# Mutations in an antibody Fv against a molybdopterin synthase sulfur carrier subunit

The target is the molybdopterin synthase sulfur carrier subunit from Ktedonobacterales.

Target sequence: MSDPVKVTATLRLPSTLSAYSGGKSQITVEAATVEQLLDALHKEHPLVWERLCTEQGAIREHVRIFVNNQLISGDEGLKTVLQPGQEVIVLPTTFNV

Starting Fv, with heavy chain (HC) and light chain (LC) each numbered sequentially: VH: QVQLQESGPGLVKPSETLSLTCAVSGHAIDPNYVWGWIRQPPGRGLEWIGSIFASGRTFTNPSLKSRATISVDTSKNQFSLKLNSVTAADTAVYYCARIMLKGIAIDYWGQGTLVTVSS VL: DIQLTQSPSFLSASVGDRVTIICRASQGILESLAWYQQKPGKAPKLLIYAADILQSGVPSRFSGSGSGTEFTLTISSLQPEDFATYYCQQAYNSQLTFGQGTKVEIK

Structure prediction before any mutation:
């Protein structure tokens, strides 16, 4: 499979994280997959990244990341390919599943 | 097109069991959504009865926990409600629902079916 | 258990008015709040989820705000099709709870 093409993705942040993005509720990154989005976030917005991910690169347990309505979890979720104009939504975990 | 359609008896006698099925079309019952039952007595507000994951794990309104059972059959793309020992207070329009994990909000509702509890 | 109380329970307004409906939670629920519109004889329709995210296909005159315990639904310029009952809903504690509803009627 050829490498996925990077797209402009919008990351929507909850109000609890806006302080770490300079007050913005949305930020944009170029990425082809969720993993690349998190890597770009680590480079370009390290304070946001630190609130989303552990030092090992795993998504923190109090954070949920969605692409459309798909909850991103585990190595399979990190490989999710992003489509142009897709919104990636970060929400706090408020629901025990 | 996602569609949810309730089916079941519209009239149930007191002390008997109310039984409804929701047929889902246009999308599979999958782990990315939660599937729920909500009711609305005539002229009144909305009350959540309970929800089920594709895995079969359920959450139920504590006020109905002893009487309500929710089940799912992913091979038929359906989920169901049974409510035991009904009374006139259980007369309501019953809705099935698809619940998004993001925000835990209902993005598709069935059209609703009136269930009347009467002798 | 978390209770939601809407204010007002009833509102009379004219086309073009700015309408504001408040939902208060009995404890903090972060952003875990949705708003629904229901017309007589119809199922509810999702307007807003996660406090301020507009559902696809919902007109931009609807907006939501708030976090914690107080949330607001705003209709910037009321249209004839907006006369309906509005409900807030939370799911912070793995239970869904609805507000008692706010009926918006034509003046």
């Amino acid at each position: 499979m050829s490498d996925p093409v990077k797209v402009t993705a919008t990351l929507r942040l909850p109000s609890t994280l806006s302080a770490y993005s300079g007050g913005k509720s949305q930020i944009t990154v170029e990425a082809a997959t969720v993993e690349q989005l998190l890597d770009a976030l680590h480079k370009e917005h390290p304070l946001v990244w630190e609130r989303l991910c552990t030092e090992q690169g795993a998504i923190r347990e109090h954070v949920r990341i969605f692409v459309n309505n798909q909850l991103i979890s585990g190595d399979e979720g990190l490989k999710t390919v992003l489509q142009p104009g897709q919104e990636v939504i970060v929400l706090p975990t408020t629901f025990n599943v | 097109q996602v569609q949810l359609q309730e089916s079941g008896p519209g009239l149930v006698k007191p002390s008997e069991t109310l039984s409804l099925t929701c047929a889902v079309s246009g999308h599979a019952i999958d782990p990315n959504y939660v599937w729920g039952w909500i009711r609305q007595p005539p002229g009144r507000g909305l009350e959540w009865i309970g929800s089920i994951f594709a895995s079969g794990r359920t959450f139920t309104n504590p006020s109905l926990k002893s009487r309500a059972t929710i089940s799912v059959d992913t091979s038929k793309n359906q989920f169901s409600l049974k409510l035991n020992s009904v009374t006139a207070a259980d007369t309501a329009v019953y809705y099935c629902a698809r619940i998004m994990l993001k925000g835990i909000a209902i993005d598709y509702w069935g059209q609703g079916t009136l269930v009347t509890v009467s002798s | 258990d978390i209770q939601l109380t809407q204010s007002p329970s009833f509102l009379s307004a004219s086309v073009g008015d700015r309408v504001t409906i408040i939902c208060r939670a009995s404890q903090g629920i972060l952003e875990s709040l949705a708003w629904y519109q229901q017309k007589p004889g119809k199922a509810p329709k999702l307007l807003i989820y996660a406090a301020d995210i507009l559902q696809s296909g919902v007109p931009s005159r609807f907006s939501g705000s708030g976090s914690g315990t107080e949330f607001t639904l705003t209709i910037s310029s009321l249209q004839p099709e907006d006369f309906a009952t509005y409900y807030c809903q939370q799911a912070y504690n793995s239970q869904l709870t609805f507000g008692q509803g706010t009926k918006v009627e034509i003046k």

All structures and effects on binding described here are computed predictions, not measurements.

Mutant 1 is HC Phe59Tyr. The original phenylalanine, in CDR-H2, packs against target Phe95. This mutant is predicted to bind about as well as the starting design, which remains the incumbent. Tyrosine gives up that packing and hydrogen-bonds to the backbone of target Asn96. Elsewhere, LC Tyr92 gains a backbone hydrogen bond to target Thr94, while HC Lys102 stops packing against target Asn68. The gains and losses appear to cancel.

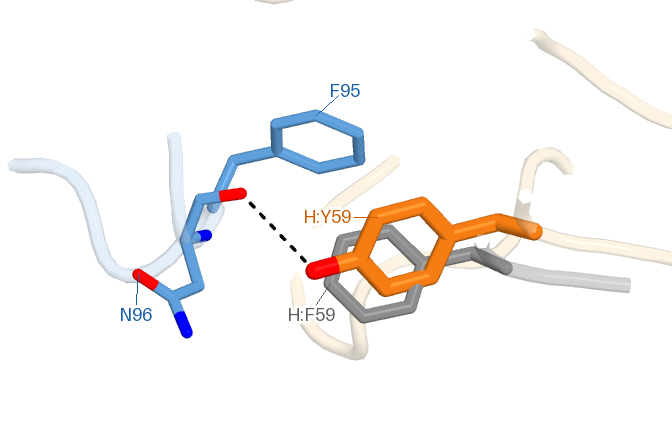
HC Phe59Tyr near target Phe95 and Asn96, with the old side chain gray, the new one orange and target residues blue. Dashes in these pictures mark polar contacts in a single prediction; the text follows the consensus of the predictions, so the two can differ.

Mutant 2 is HC Phe53Leu + HC Phe59Tyr + LC Ser94Asn. All three original residues pack against target Phe95, and HC Phe53 also reaches target Val97. I'd call the combination a predicted winner, and it becomes the incumbent. HC Leu53 keeps only the Val97 contact. HC Tyr59 and LC Asn94 each pack against Phe95 and hydrogen-bond to the backbone of target Asn96, with Asn94 also packing on that residue. LC Ser32 comes to rest against target Thr94. Pairing with exposed backbone near the target's C-terminus may explain the gain, but no single mutation can take the credit, and Tyr59 alone is neutral.

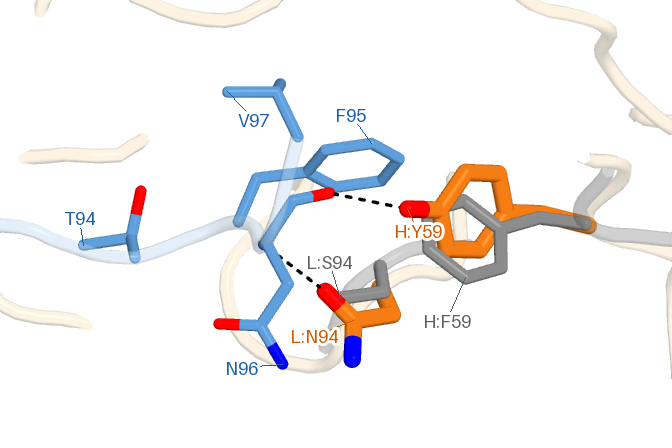
LC Ser94Asn and HC Phe59Tyr beside target Thr94, Phe95, Asn96 and Val97.

Mutant 3 is HC Lys102Arg. This CDR-H3 lysine lies against target Phe66 and hydrogen-bonds to the backbone of target Asn68. The predicted effect on binding is strongly detrimental, so lysine stays. The mutant has no reliable docked structure from which to read contacts. Since arginine preserves the charge, the site probably depends on lysine's shape, a slim aliphatic stem ending in a compact hydrogen-bond donor.

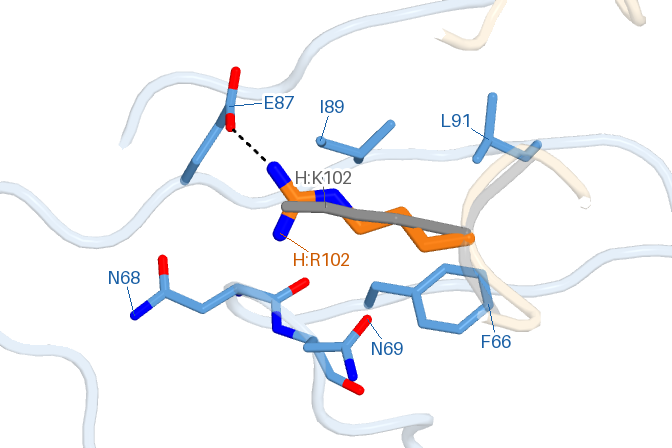
HC Lys102Arg with target Phe66, Asn68, Asn69 and their neighbors.

Mutant 4 is HC Lys102Glu, replacing the same lysine that contacts target Phe66 and Asn68. In the modelled complex it binds far less favorably than the incumbent and is discarded. Again the placement is uncertain. Glutamate is shorter and cannot donate a hydrogen bond to a backbone carbonyl. Taken with arginine, this suggests that both reach and end-group chemistry matter here.

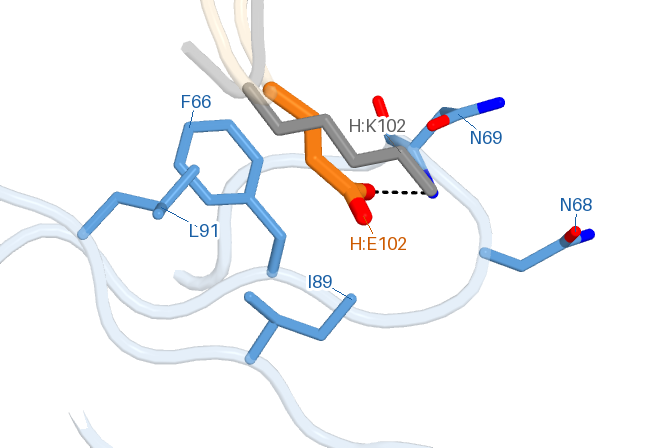
HC Lys102Glu with target Phe66, Asn68, Asn69, Ile89 and Leu91.

Mutant 5 is HC Asn32Gln. The asparagine, in CDR-H1, only grazes target Gln70. The expected effect on binding is positive, and this mutant takes over as incumbent. Gln32 hydrogen-bonds to the backbone of target Leu71, and HC Leu101 now packs against that leucine too. One extra methylene seems to bring the amide within reach of a partner that asparagine misses.

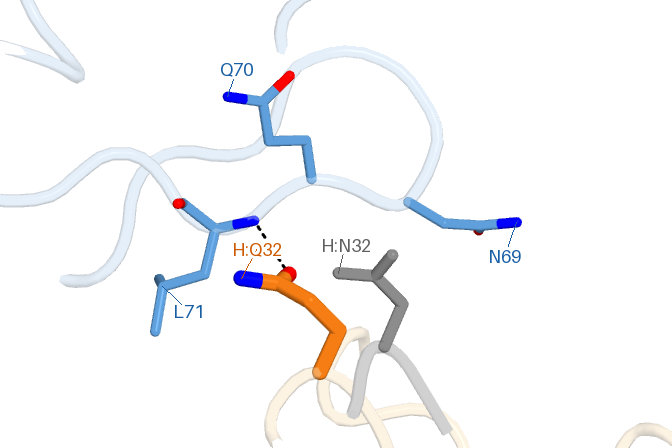
HC Asn32Gln next to target Asn69, Gln70 and Leu71.

Mutant 6 is HC Leu101Phe. The CDR-H3 leucine sits among target Phe66, Leu71 and Val97. This mutant is expected to bind far less tightly than the incumbent, and leucine is retained. No dependable binding mode emerges. Phenylalanine is hydrophobic enough for these neighbors, so the likelier problem is fitting a larger, rigid ring into a space that leucine already fills.

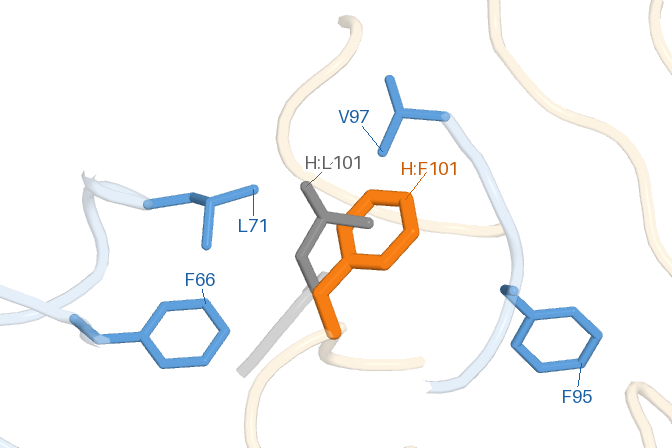
HC Leu101Phe amid target Phe66, Leu71, Phe95 and Val97.

Mutant 7 is LC Asn94Tyr. In the incumbent, this CDR-L3 asparagine hydrogen-bonds to the backbone of target Asn96. I'd call the mutation a heavy loser for predicted binding, and it is dropped. The Fv cannot be placed on the target with confidence. Serine and asparagine are both accommodated here, so tyrosine probably crowds the target's tail while also giving up the short-range hydrogen bond.

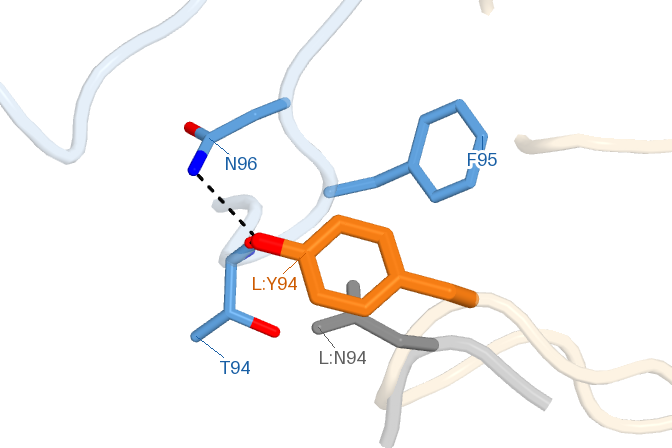
LC Asn94Tyr alongside target Thr94, Phe95 and Asn96.

Mutant 8 is HC Ala28Ser, at a CDR-H1 position with no consistent target contact. The computed effect on binding is about neutral, leaving the incumbent in place. Serine also stays clear of the target, which fits the result. LC Glu31 gains packing against target Pro92 and loses a hydrogen bond to target Ser15, but nothing obvious links those shifts to the mutation.

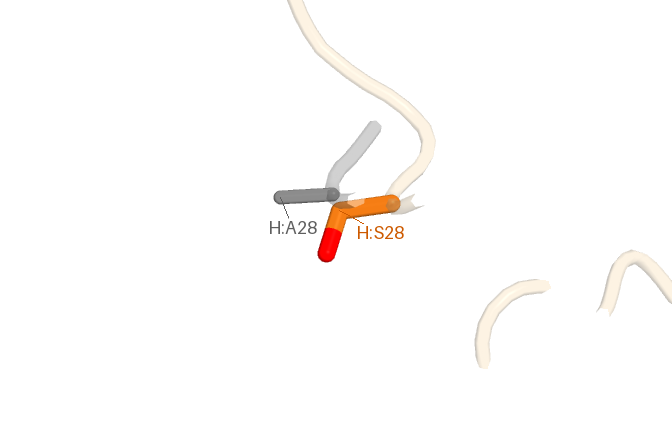
HC Ala28Ser, with no target residue close enough to be drawn.

Mutant 9 is HC Tyr59Asp. The tyrosine packs against target Phe95 and hydrogen-bonds to the backbone of target Asn96. In the modelled complex this mutant binds more favorably than the incumbent, and replaces it. Aspartate merely brushes Phe95, so its own contacts do not explain the gain. The additions lie elsewhere: HC Arg57 packs on target Val97, LC Glu31 packs on target Pro92, and LC Ser32 hydrogen-bonds to target Thr94. Removing the ring may let the target's tail settle differently, and the new carboxylate may help orient nearby Arg57.

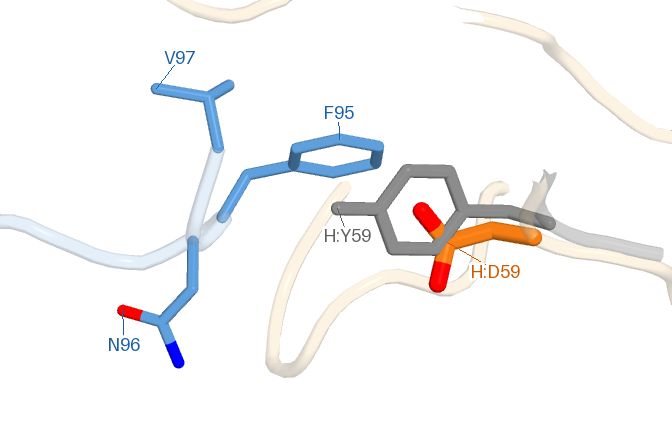
HC Tyr59Asp near target Phe95, Asn96 and Val97.

Mutant 10 is LC Ile53Thr. This CDR-L2 isoleucine packs against target Arg12 and Ile89, both on strands. The expected effect on binding is sharply negative, so the incumbent stands. The complex is too uncertain to assign new contacts. Threonine keeps the beta branch but is smaller and more polar, and probably covers Ile89 and the aliphatic part of Arg12 poorly.

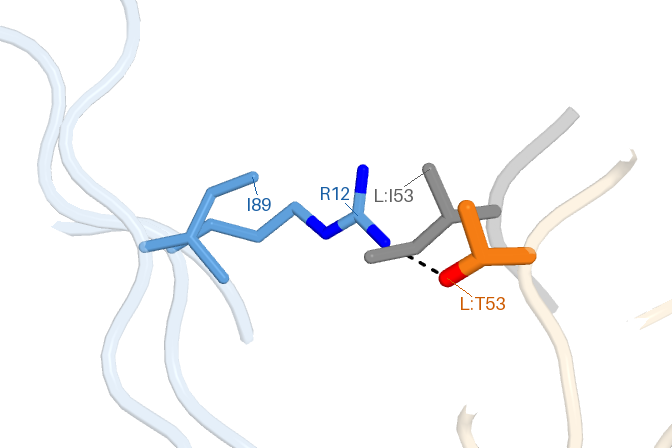
LC Ile53Thr facing target Arg12 and Ile89.

Mutant 11 is HC Tyr33Gln. The CDR-H1 tyrosine hydrogen-bonds to target Asn69. This mutant is predicted to bind less tightly than the incumbent and is not carried forward. Gln33 makes no lasting contact with the target. Although an amide can form hydrogen bonds, it apparently lacks the reach or rigidity with which the tyrosine ring presents its hydroxyl.

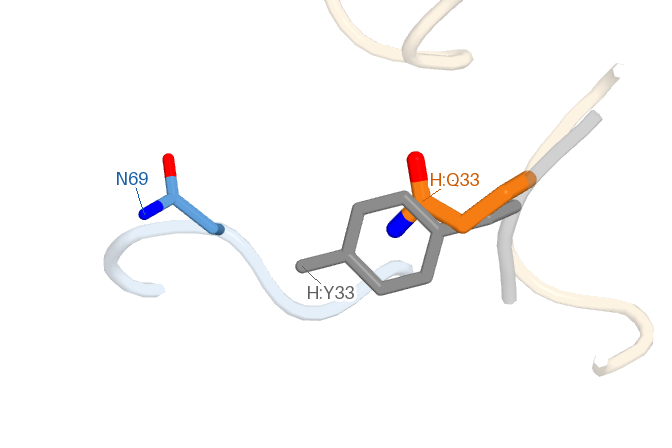
HC Tyr33Gln and target Asn69.

Mutant 12 is HC Ser51Asp + HC Gly103Tyr + LC Asp52Leu. HC Ser51 and HC Gly103 make only glancing contact with target Phe95 and Leu91, respectively, while LC Asp52 forms a salt bridge with target Arg12. I'd call this set a major loser for predicted binding, and none of it is kept. It yields no credible docking arrangement. Losing the salt bridge, placing a charge beside Phe95 and adding bulk to CDR-H3 could each hurt, and this mutant cannot separate them.

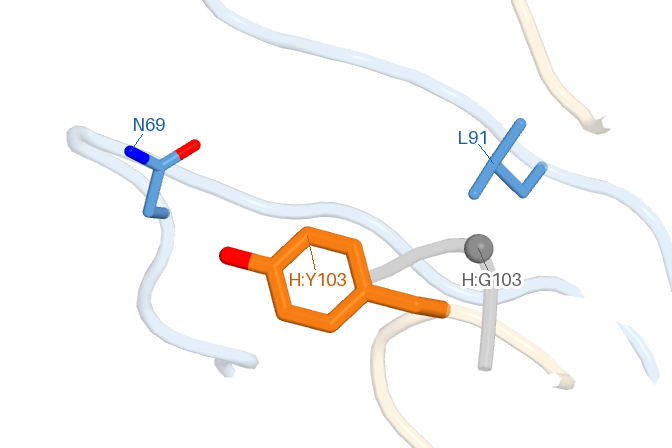
HC Gly103Tyr with target Asn69 and Leu91.

Mutant 13 is HC Gly103Trp, changing only the glycine that skims target Leu91. The predicted effect on binding is severely detrimental, and glycine remains. The bound structure is unresolved by the prediction. A light contact evidently need not mean spare room: glycine may let CDR-H3 approach closely or adopt a backbone shape that other residues disfavor. The tyrosine in mutant 12 could suffer for the same reason.

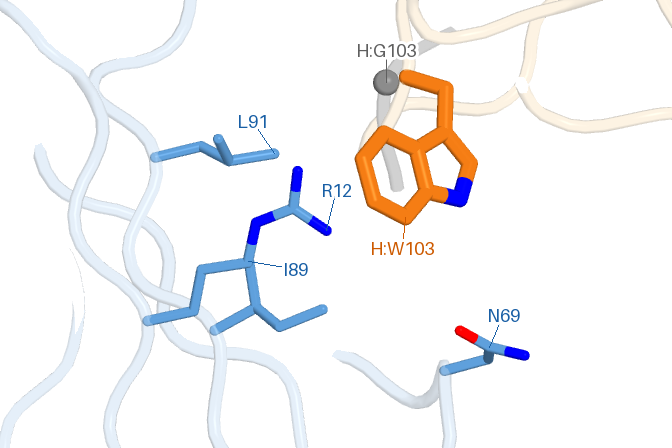
HC Gly103Trp with target Arg12, Asn69, Ile89 and Leu91.

Mutant 14 is HC Tyr33Leu + LC Ile53Gln + LC Asn93Ser. HC Tyr33 hydrogen-bonds to target Asn69, LC Ile53 packs on target Arg12 and Ile89, and LC Asn93 pairs backbone to backbone with target Thr94. As modelled, this mutant binds far less favorably than the incumbent and is set aside. Its position on the target is unclear. The first two mutations alter residues that already look sensitive in mutants 10 and 11, and serine could in principle keep a backbone bond, but the individual effects are unknown.

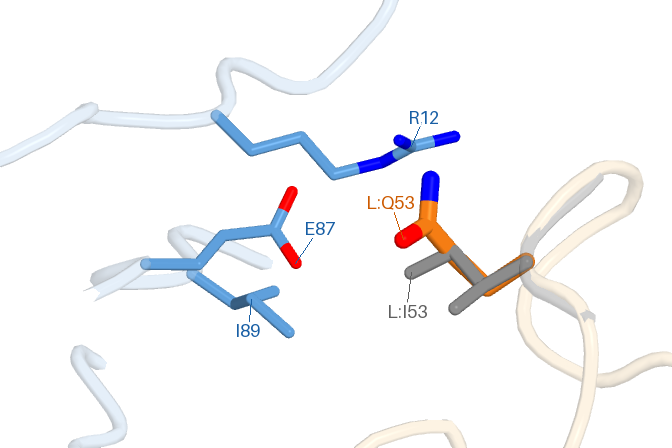
LC Ile53Gln, laid onto the incumbent's pose, with target Arg12, Glu87 and Ile89.

Mutant 15 is HC Gln32Glu. The glutamine hydrogen-bonds to the backbone of target Leu71. The expected effect on binding is strongly negative, so glutamine is kept. Glu32 loses that bond and instead uses its own backbone to bond with target Asn69. LC Glu31 gains a hydrogen bond to the backbone of target Thr16 but leaves target Pro92. HC Arg57 loses target Val97, and HC Lys102 loses a hydrogen bond to Asn69. Glutamate is nearly the same size as glutamine, so the missing amide donor or the added charge is the probable cause.

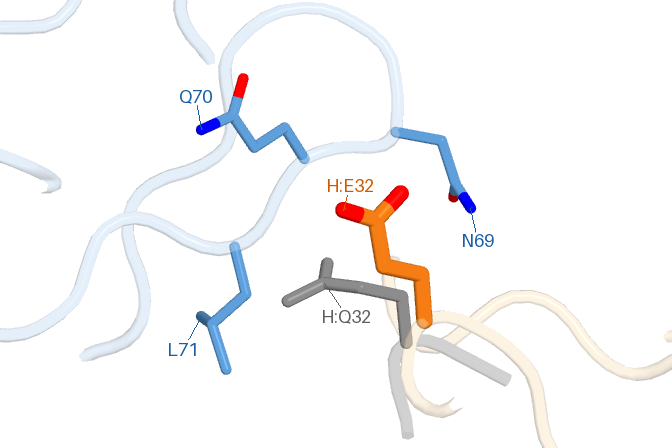
HC Gln32Glu beside target Asn69, Gln70 and Leu71.

Mutant 16 is HC Val34Tyr + HC Leu53Val + HC Leu101Met. Val34 packs on target Phe95, Leu53 on target Val97, and Leu101 on target Phe66 and Leu71. This mutant is predicted to bind much less tightly than the incumbent, which is unchanged. No trustworthy complex results. Three hydrophobic contacts are reshaped at once, and crowding of Phe95 by tyrosine is only one possible explanation.

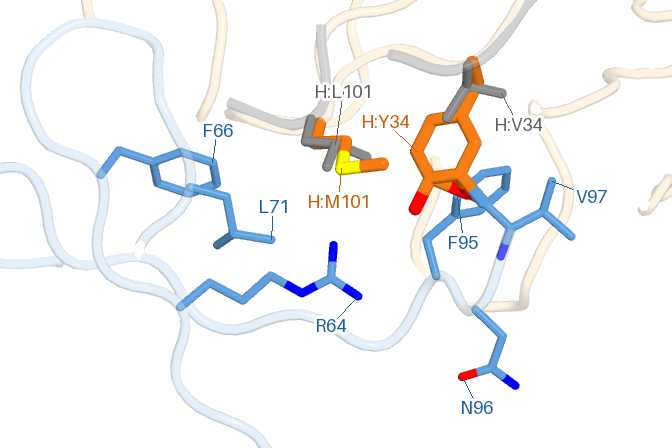
HC Val34Tyr and HC Leu101Met among target Phe66, Leu71, Phe95 and Val97.

The best design overall is mutant 9, which differs from the start by HC Asn32Gln + HC Phe53Leu + HC Phe59Asp + LC Ser94Asn. It is predicted to bind far better than the starting Fv, with a confidently modelled interface.

Final sequence: VH: QVQLQESGPGLVKPSETLSLTCAVSGHAIDPQYVWGWIRQPPGRGLEWIGSILASGRTDTNPSLKSRATISVDTSKNQFSLKLNSVTAADTAVYYCARIMLKGIAIDYWGQGTLVTVSS VL: DIQLTQSPSFLSASVGDRVTIICRASQGILESLAWYQQKPGKAPKLLIYAADILQSGVPSRFSGSGSGTEFTLTISSLQPEDFATYYCQQAYNNQLTFGQGTKVEIK

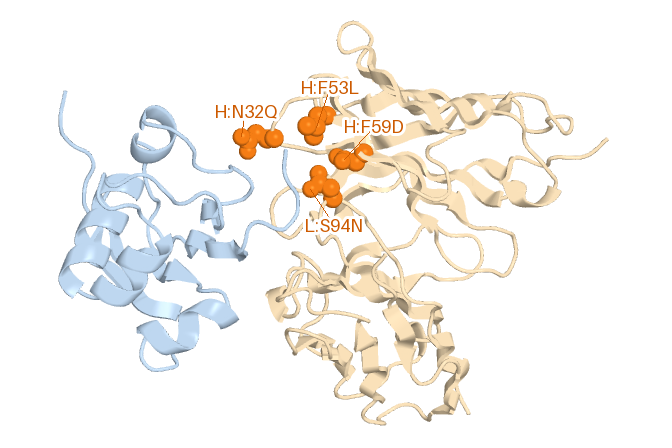
The whole final complex, with the target pale blue, the binder pale orange and side chains that differ from the start as orange spheres.

The predictions favor a binder that surrounds the target's tail with modestly sized side chains. Target Phe95 is held by HC Val34, HC Ile104, LC Asn94 and LC Leu96, and target Val97 by HC Leu53 and HC Arg57. LC Asn94 and HC Arg57 hydrogen-bond to the backbone of target Asn96, while LC Ser32, Tyr92 and Asn93 engage target Thr94. At HC 59, aspartate is preferred to tyrosine.

Around target Phe66 to Leu71, they favor leucine at HC 101 for packing and well-placed hydrogen-bonding groups nearby: HC Gln32 for the Leu71 backbone, HC Tyr33 for Asn69, and HC Lys102 for Asn68 and Asn69. On the strands, they favor hydrophobic LC Ile53 over target Arg12 and Ile89. The final model also pairs LC Asp52 with Arg12 and LC Glu31 with target Ser15, though neither is tested alone.

The changes to avoid, by these predictions, are large rings at HC 101, HC 103 and LC 94, glutamate at HC 32 or HC 102, and a polar residue at LC 53. Even conservative swaps, such as arginine for HC Lys102 or glutamine for HC Tyr33, are disfavored where an existing side chain already reaches its hydrogen-bond partner.